# Shaping a minibinder against a mycobacterial acyl-CoA thioester hydrolase

Our target was an acyl-CoA thioester hydrolase from Mycobacteriaceae. The site was a β-strand with backbone available for pairing, flanked by loops and helices. All the structures and binding effects here were predicted by computation, and none was measured.

Target sequence: MAELRALTEHPLQRESLMHNAPRPDPARLHRPLYPVLNVVQARYGDMDANGHLNNLALESMHEDVRAVMNSQAFPGVYDASTRPLRLVAAQHVVHFLAESYWPANIESAGGIGRIGRTSFIVCTALFLDGECISVCDTVLVALGADGPTPLPEASRAALEALRLRIESHRAITGSTLKPESP

Starting binder, 67 residues: MKKLKVRVYDGDKLILSAVVPIDEKSPPASIEGNYFVVRPNGEVQVVELKPGITIAENLIDDDEEDQ

Here is the predicted structure of the unmutated complex.
Amino acid sequence: MAELRALTEHPLQRESLMHNAPRPDPARLHRPLYPVLNVVQARYGDMDANGHLNNLALESMHEDVRAVMNSQAFPGVYDASTRPLRLVAAQHVVHFLAESYWPANIESAGGIGRIGRTSFIVCTALFLDGECISVCDTVLVALGADGPTPLPEASRAALEALRLRIESHRAITGSTLKPESP
Amino acid sequence: MKKLKVRVYDGDKLILSAVVPIDEKSPPASIEGNYFVVRPNGEVQVVELKPGITIAENLIDDDEEDQ
């Protein structure tokens, strides 16, 4: 009985699918979930041969929001000559949810999901005319001279201030956001 | 040696899974609305990027996996 129960709740299968899930949690499509907002004007030159904004352009919009949040939480992290640590992507999951086109003003939204000892998850989403067109999760690891290092206390506090606003989703949908897996 | 574990989903269906040796700055490529993965045996896998596609990439350390 106990062995069969453990097999039916195999944590690796469920946790892996959630962390690398084929579909994002529906709460992630909710723009008020995100404390950080940037607006980017799509460029004609970012179109692919199929008439849609290419995935590199979408990834760049995700990256720009991540960079803003990372710069706030880790001052000087993008100055290679003086930075006390590096941020390295250990996992990157991007969902393409809807076609996008030019001309467009893209709302790029960001917030922090899980905060671990040496790592954290930056959660981003792109919106066009109120529709979520892409969602992205990026697991970042803080690397010091000897490998992964605990997040500095000031950085942890800054990341906490940029957490996803779970209350905005619960108030609207009545559902609970599931914890993010590493 | 660094490796990249790549999984691509169409909805809930896993349609591509590969582990490729790379440095940490050389992910698989996207060109003209397609996502390309070159396997160690030289085989090229191509996925059309359309709504419903999810790409998951994990950086893994070969030294940890081989032992």

The binder's sixth strand, Gly52 to Leu59 at the interface, paired with the target's strand from Phe96 back to Ala90. A script chose the mutations, and each mutant was built on and compared with the incumbent, the best design so far.

## T54Y and N58L

Binder Thr54 hydrogen-bonded to target His95 and the Pro22 backbone, while binder Asn58 rested against target Gln91. Following T54Y and N58L, the binder was predicted to bind more weakly. No reliable pose emerged. Tyrosine may have been too bulky, but either mutation could have been responsible.

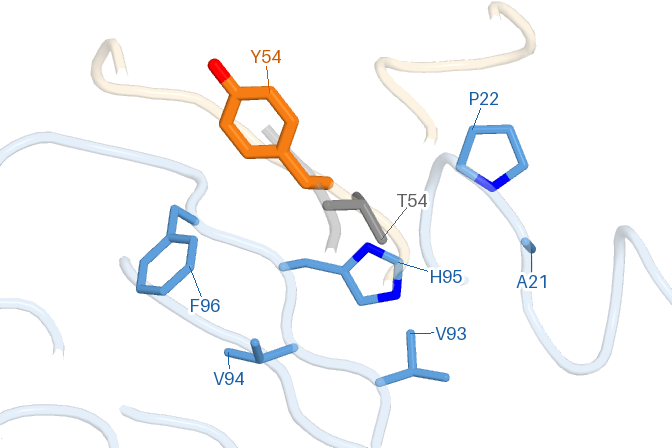
T54Y overlaid on the earlier pose near target Pro22 and His95, with the old side chain gray, the new orange and target residues blue. These views use one predicted model apiece and draw its polar contacts as dashes; some don't hold up in repeat predictions, and the text doesn't count them.

## A56M

Binder Ala56 touched target Val93. Our calculations indicated that A56M favored complex formation, and this mutant became the incumbent. In a shifted pose, methionine kept that contact and reached target Asn20 and Ala21, its flexible, nonpolar chain probably filling space between strand and loop.

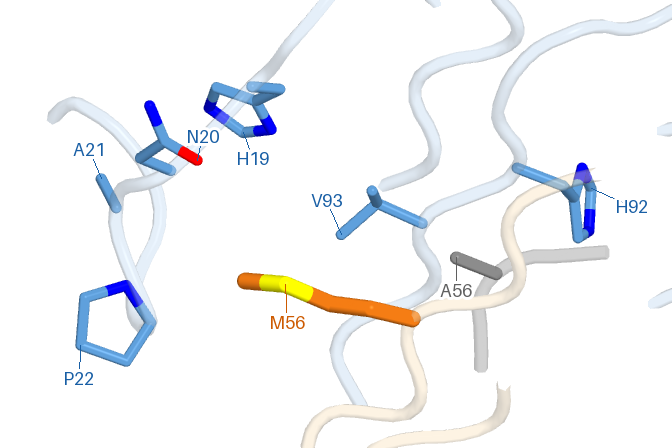
A56M beside target Asn20, Ala21 and Val93.

## K50E and E64Q

Binder Lys50 and Glu64 only grazed target Phe96 and Arg14, respectively. Honestly, this mutant looked like a step backward in the predictions. The binder shifted, its Tyr9 meeting target Ala21 while its Thr54 lost the bond to target Pro22, a possible cause of the decline.

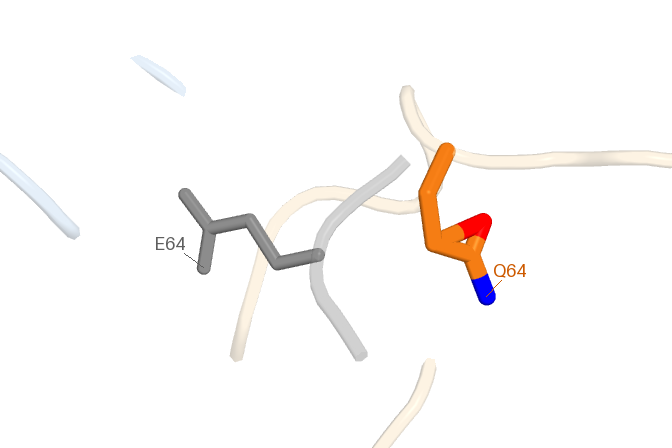
E64Q, with the old binder overlaid on the new pose and no target residue near enough to draw.

## N58E

Binder Asn58 lay against target Gln91. Following N58E, predicted binding strengthened, and the mutation was kept. Glutamate hydrogen-bonded to Gln91, and the pose moved, bringing binder Ile31 against target Leu56 and Glu59 and letting binder Asn34 hydrogen-bond to target Asp48. The benefit may have come from those distant contacts.

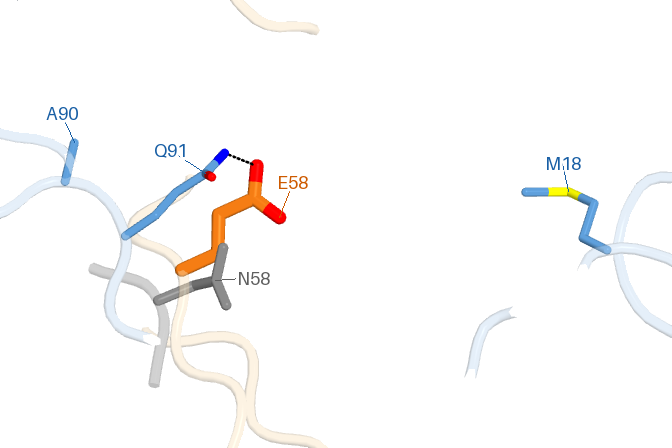
N58E beside target Met18, Ala90 and Gln91.

## P51K and T54H

Binder Pro51 nestled against target Leu97, Ala98 and Glu99, and binder Thr54 hydrogen-bonded to target His95. Our calculations indicated that P51K with T54H strongly disfavored complex formation. The binder could not be placed reliably. Losing a rigid proline, a small hydroxyl side chain or both may have unsettled this end of the strand.

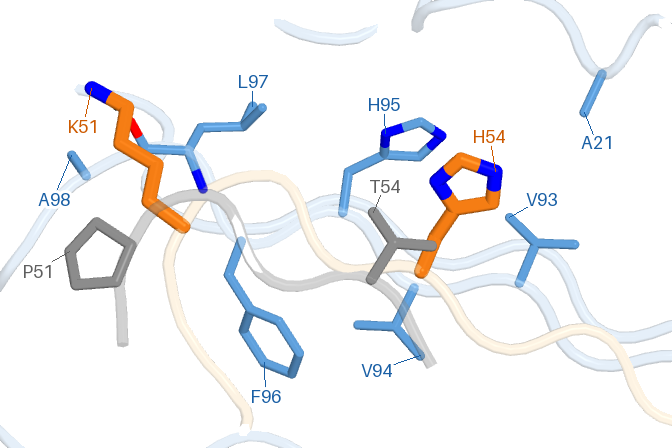
P51K and T54H near target His95, Phe96, Leu97 and Ala98.

## D61E

Binder Asp61 had no lasting target contact. Honestly, the modelled D61E mutant looked like a wash, and the incumbent stayed. The new glutamate brushed target Met1, while binder Glu58 traded its hydrogen bond to target Gln91 for a salt bridge to Arg14, perhaps an even exchange.

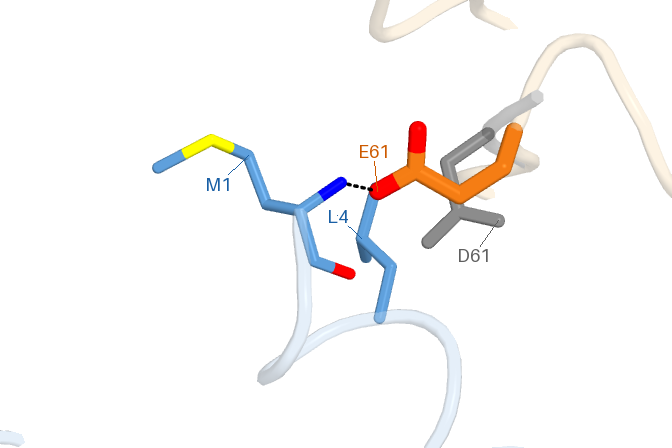
D61E near target Met1 and Leu4, with the old binder overlaid on the new pose.

## E58H

In the incumbent, Glu58 touched and hydrogen-bonded to target Gln91. Following E58H, predicted binding was far weaker. Histidine still touched Gln91 but made no hydrogen bond, and the contacts gained earlier by binder Ile31 and Asn34 vanished. Position 58 seemed to influence how the whole binder sat.

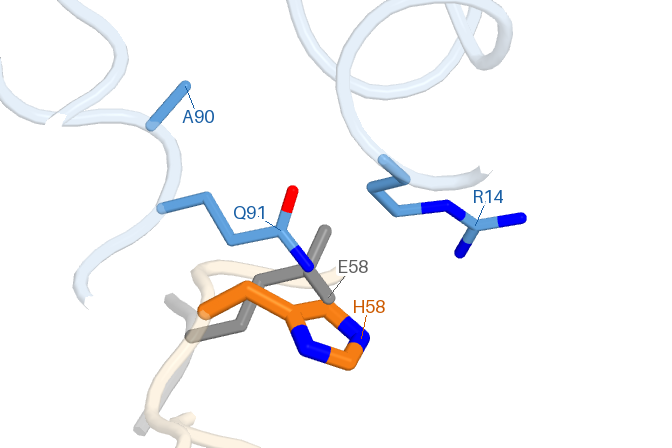
E58H near target Arg14, Ala90 and Gln91, with the old binder overlaid on the new pose.

## E58R

The same glutamate, partner to target Gln91, next became arginine. Our calculations indicated that E58R disfavored complex formation. The pose shifted, and the same hydrogen bond and distant contacts disappeared. A new contact between binder Ser30 and target Leu56 apparently did not compensate.

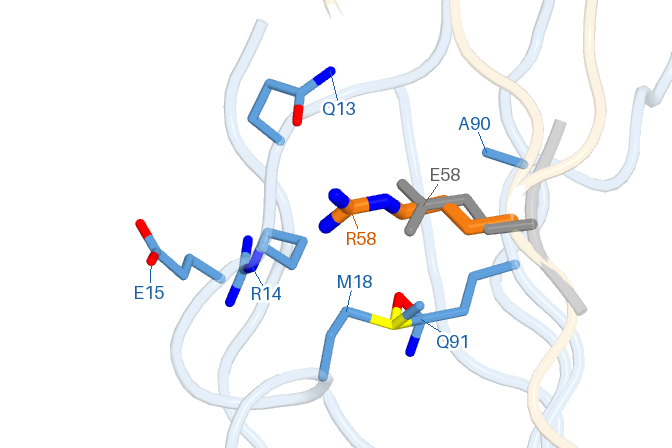
E58R near target Arg14, Met18 and Gln91, with the old binder overlaid on the new pose.

## I53L and L59G

Binder Ile53 and Leu59 made backbone hydrogen bonds with target Phe96 and Ala90, respectively, and Leu59 also leaned on Ala90. This mutant looked like a predicted setback. Both backbone bonds survived, but glycine lost the packing. Its flexibility may also have loosened the strand, although I53L could have contributed.

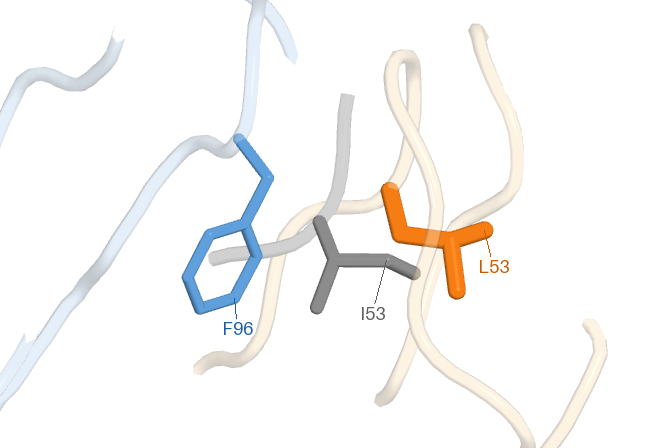
I53L beside target Phe96.

## L59S

Here binder Leu59, which paired with and touched target Ala90, changed alone. Following L59S, the binder was expected to bind about as strongly as before, so leucine stayed. Serine preserved both Ala90 interactions, suggesting that a large nonpolar side chain was unnecessary. Binder Glu58 lost its hydrogen bond to target Gln91 without evident cost.

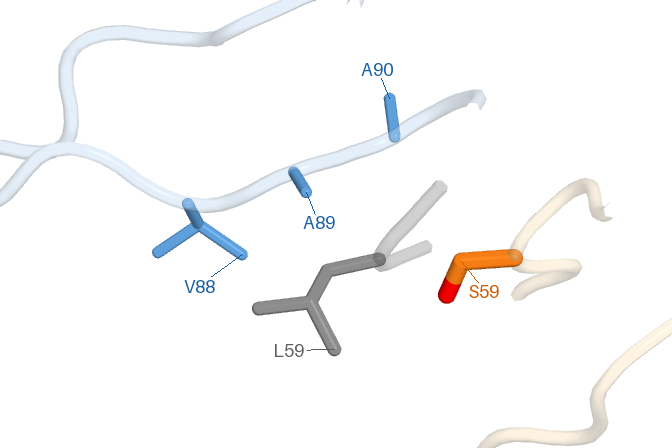
L59S beside target Val88, Ala89 and Ala90.

## P40F and E43K

Binder Pro40 and Glu43, in the fourth and fifth strands, made no persistent contact with the target. Our calculations indicated that P40F with E43K favored complex formation, and both were carried forward. The pose moved, but neither new residue engaged the target, so their contacts offered no explanation. Removing a strand proline may have steadied the fold.

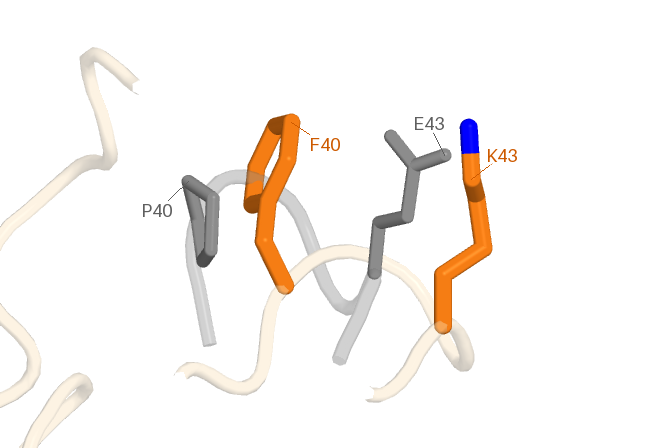
P40F and E43K, with no target residue near enough to draw.

## E57L and Q67Y

Binder Glu57 paired with the backbone of target His92, while the binder's terminal Gln67 had no regular partner. Honestly, the computed result looked like a wash, and neither mutation was kept. Leucine maintained the pairing in a shifted pose, and tyrosine found no partner. Position 57 probably worked mainly through its backbone.

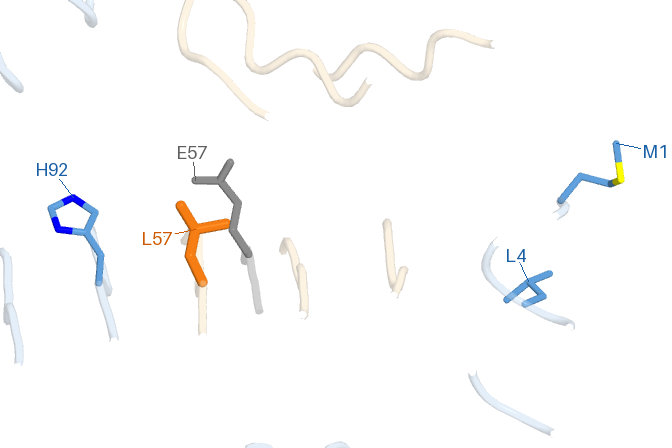
E57L near target Met1, Leu4 and His92.

## E58K and L59M

By now, binder Glu58 touched target Gln91 without a hydrogen bond, and binder Leu59 touched target Leu4 and Ala90. Following E58K and L59M, predicted binding was about unchanged, and the incumbent stood. The pose moved and the Leu4 contact went, but the Gln91 and Ala90 interactions held. Positive charge at position 58 thus seemed tolerable, at least in this background.

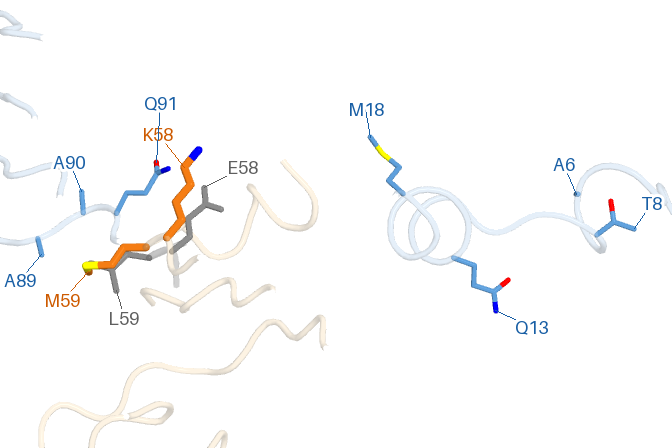
E58K and L59M near target Met18, Ala90 and Gln91.

## L49T and I60H

Binder Leu49, in a loop, lay against target Asn55 and Phe96, while binder Ile60 skimmed target Thr8. Our calculations indicated that the pair was roughly neutral toward complex formation, and it was dropped. Threonine added hydrogen bonds to Asn55, and histidine had no stable contact. As the binder shifted, its Ile31 reached target Phe96 and its Pro51 left target Leu97, so gains and losses may have cancelled.

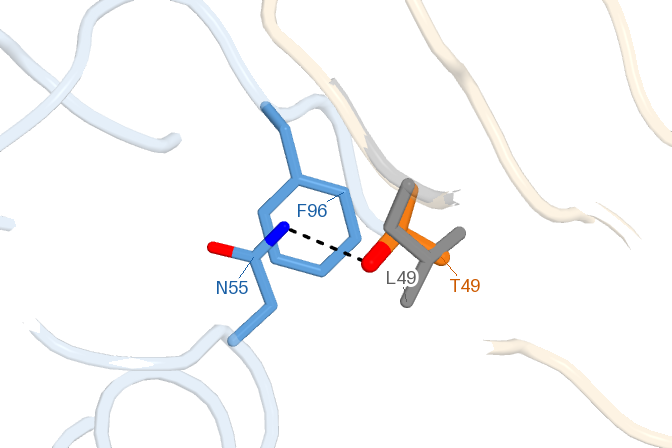
L49T beside target Asn55 and Phe96.

## E57Q and D66N

Binder Glu57 bonded to the backbone of target His92, and Asp66, in the binder's tail, had no settled contact. This mutant looked like a draw in the predictions, leaving the incumbent in place. A shift brought binder Ile22 against target Thr8. Glutamine kept the backbone bond, again suggesting that this side chain mattered little.

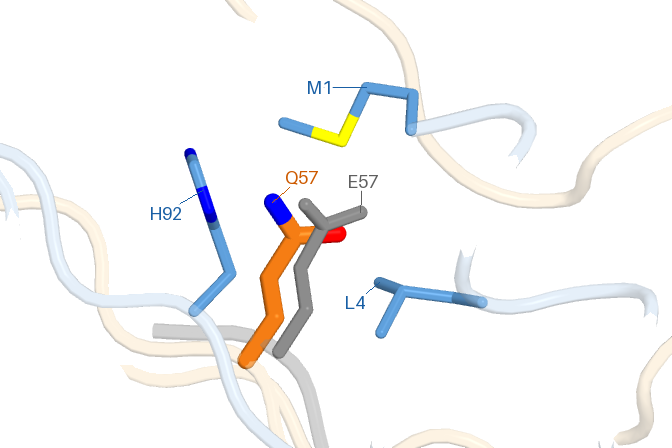
E57Q near target Met1, Leu4 and His92.

## I22S and D61E

The incumbent's Ile22, in a loop, had no consistent target contact, and its Asp61 just brushed target Thr8. Following I22S and D61E, predicted binding strengthened, giving a new incumbent. The pose changed, but neither new residue held the target, leaving the gain unexplained. D61E alone had been neutral, but in an earlier background, so I22S could not take sole credit.

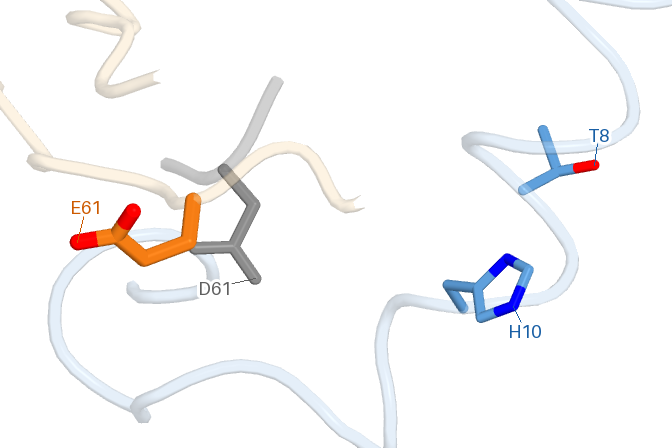
D61E near target Thr8 and His10.

## E24I and T54V

Binder Glu24, in a loop, formed a salt bridge with target Arg86, and binder Thr54 hydrogen-bonded to target Pro22 and His95. Our calculations indicated that E24I with T54V strongly disfavored complex formation. The bridge and both bonds vanished, although valine still touched His95. In the shifted pose, binder Asn34 and Ile55 gained contacts with target Asn55 and Phe96, respectively. Valine matches threonine's shape but lacks its hydroxyl, and that loss, the broken bridge or both probably outweighed the gains.

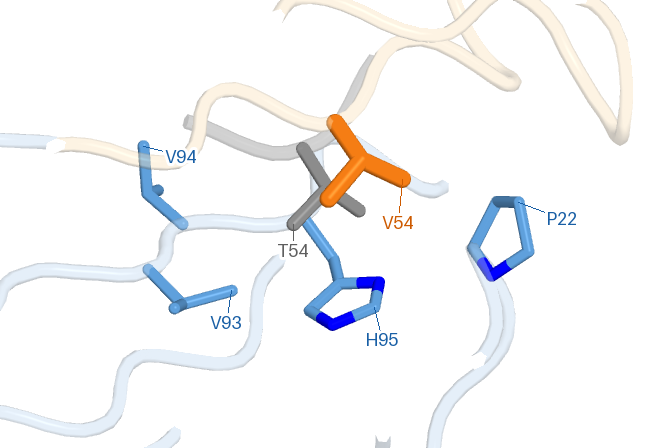
T54V beside target Pro22, Val93, Val94 and His95.

## What this target wanted from a binder

The best design carried I22S, P40F, E43K, A56M, N58E and D61E, and was predicted to bind far better than the start.

Final sequence: MKKLKVRVYDGDKLILSAVVPSDEKSPPASIEGNYFVVRFNGKVQVVELKPGITIMEELIEDDEEDQ

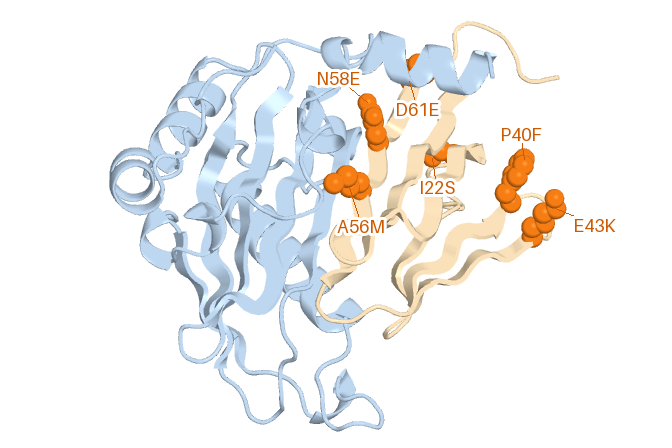
The final complex, with the target pale blue, the binder pale orange and side chains changed from the start as orange spheres.

The predictions favored a binder strand whose positions 52, 53, 55, 57 and 59 paired with the backbone of target Phe96, Val94, His92 and Ala90. Along it, they favored a small hydrogen-bonding threonine at 54, a long nonpolar methionine at 56 and glutamate at 58. Position 57 tolerated leucine or glutamine, and 59 tolerated serine or methionine.

Around that strand, the favored design set its Pro51 against target Leu97 to Glu99, its Ile31, Gly33 and Asn34 around target Asn55, and its acidic Asp12 and Glu24 opposite target Arg23 and Arg86.

The predictions argued against histidine or arginine at 58. They also disfavored every mutant that replaced binder Thr54, Pro51 or Glu24, put glycine at 59, or combined K50E with E64Q, although those mutations came in pairs and their individual costs remained uncertain.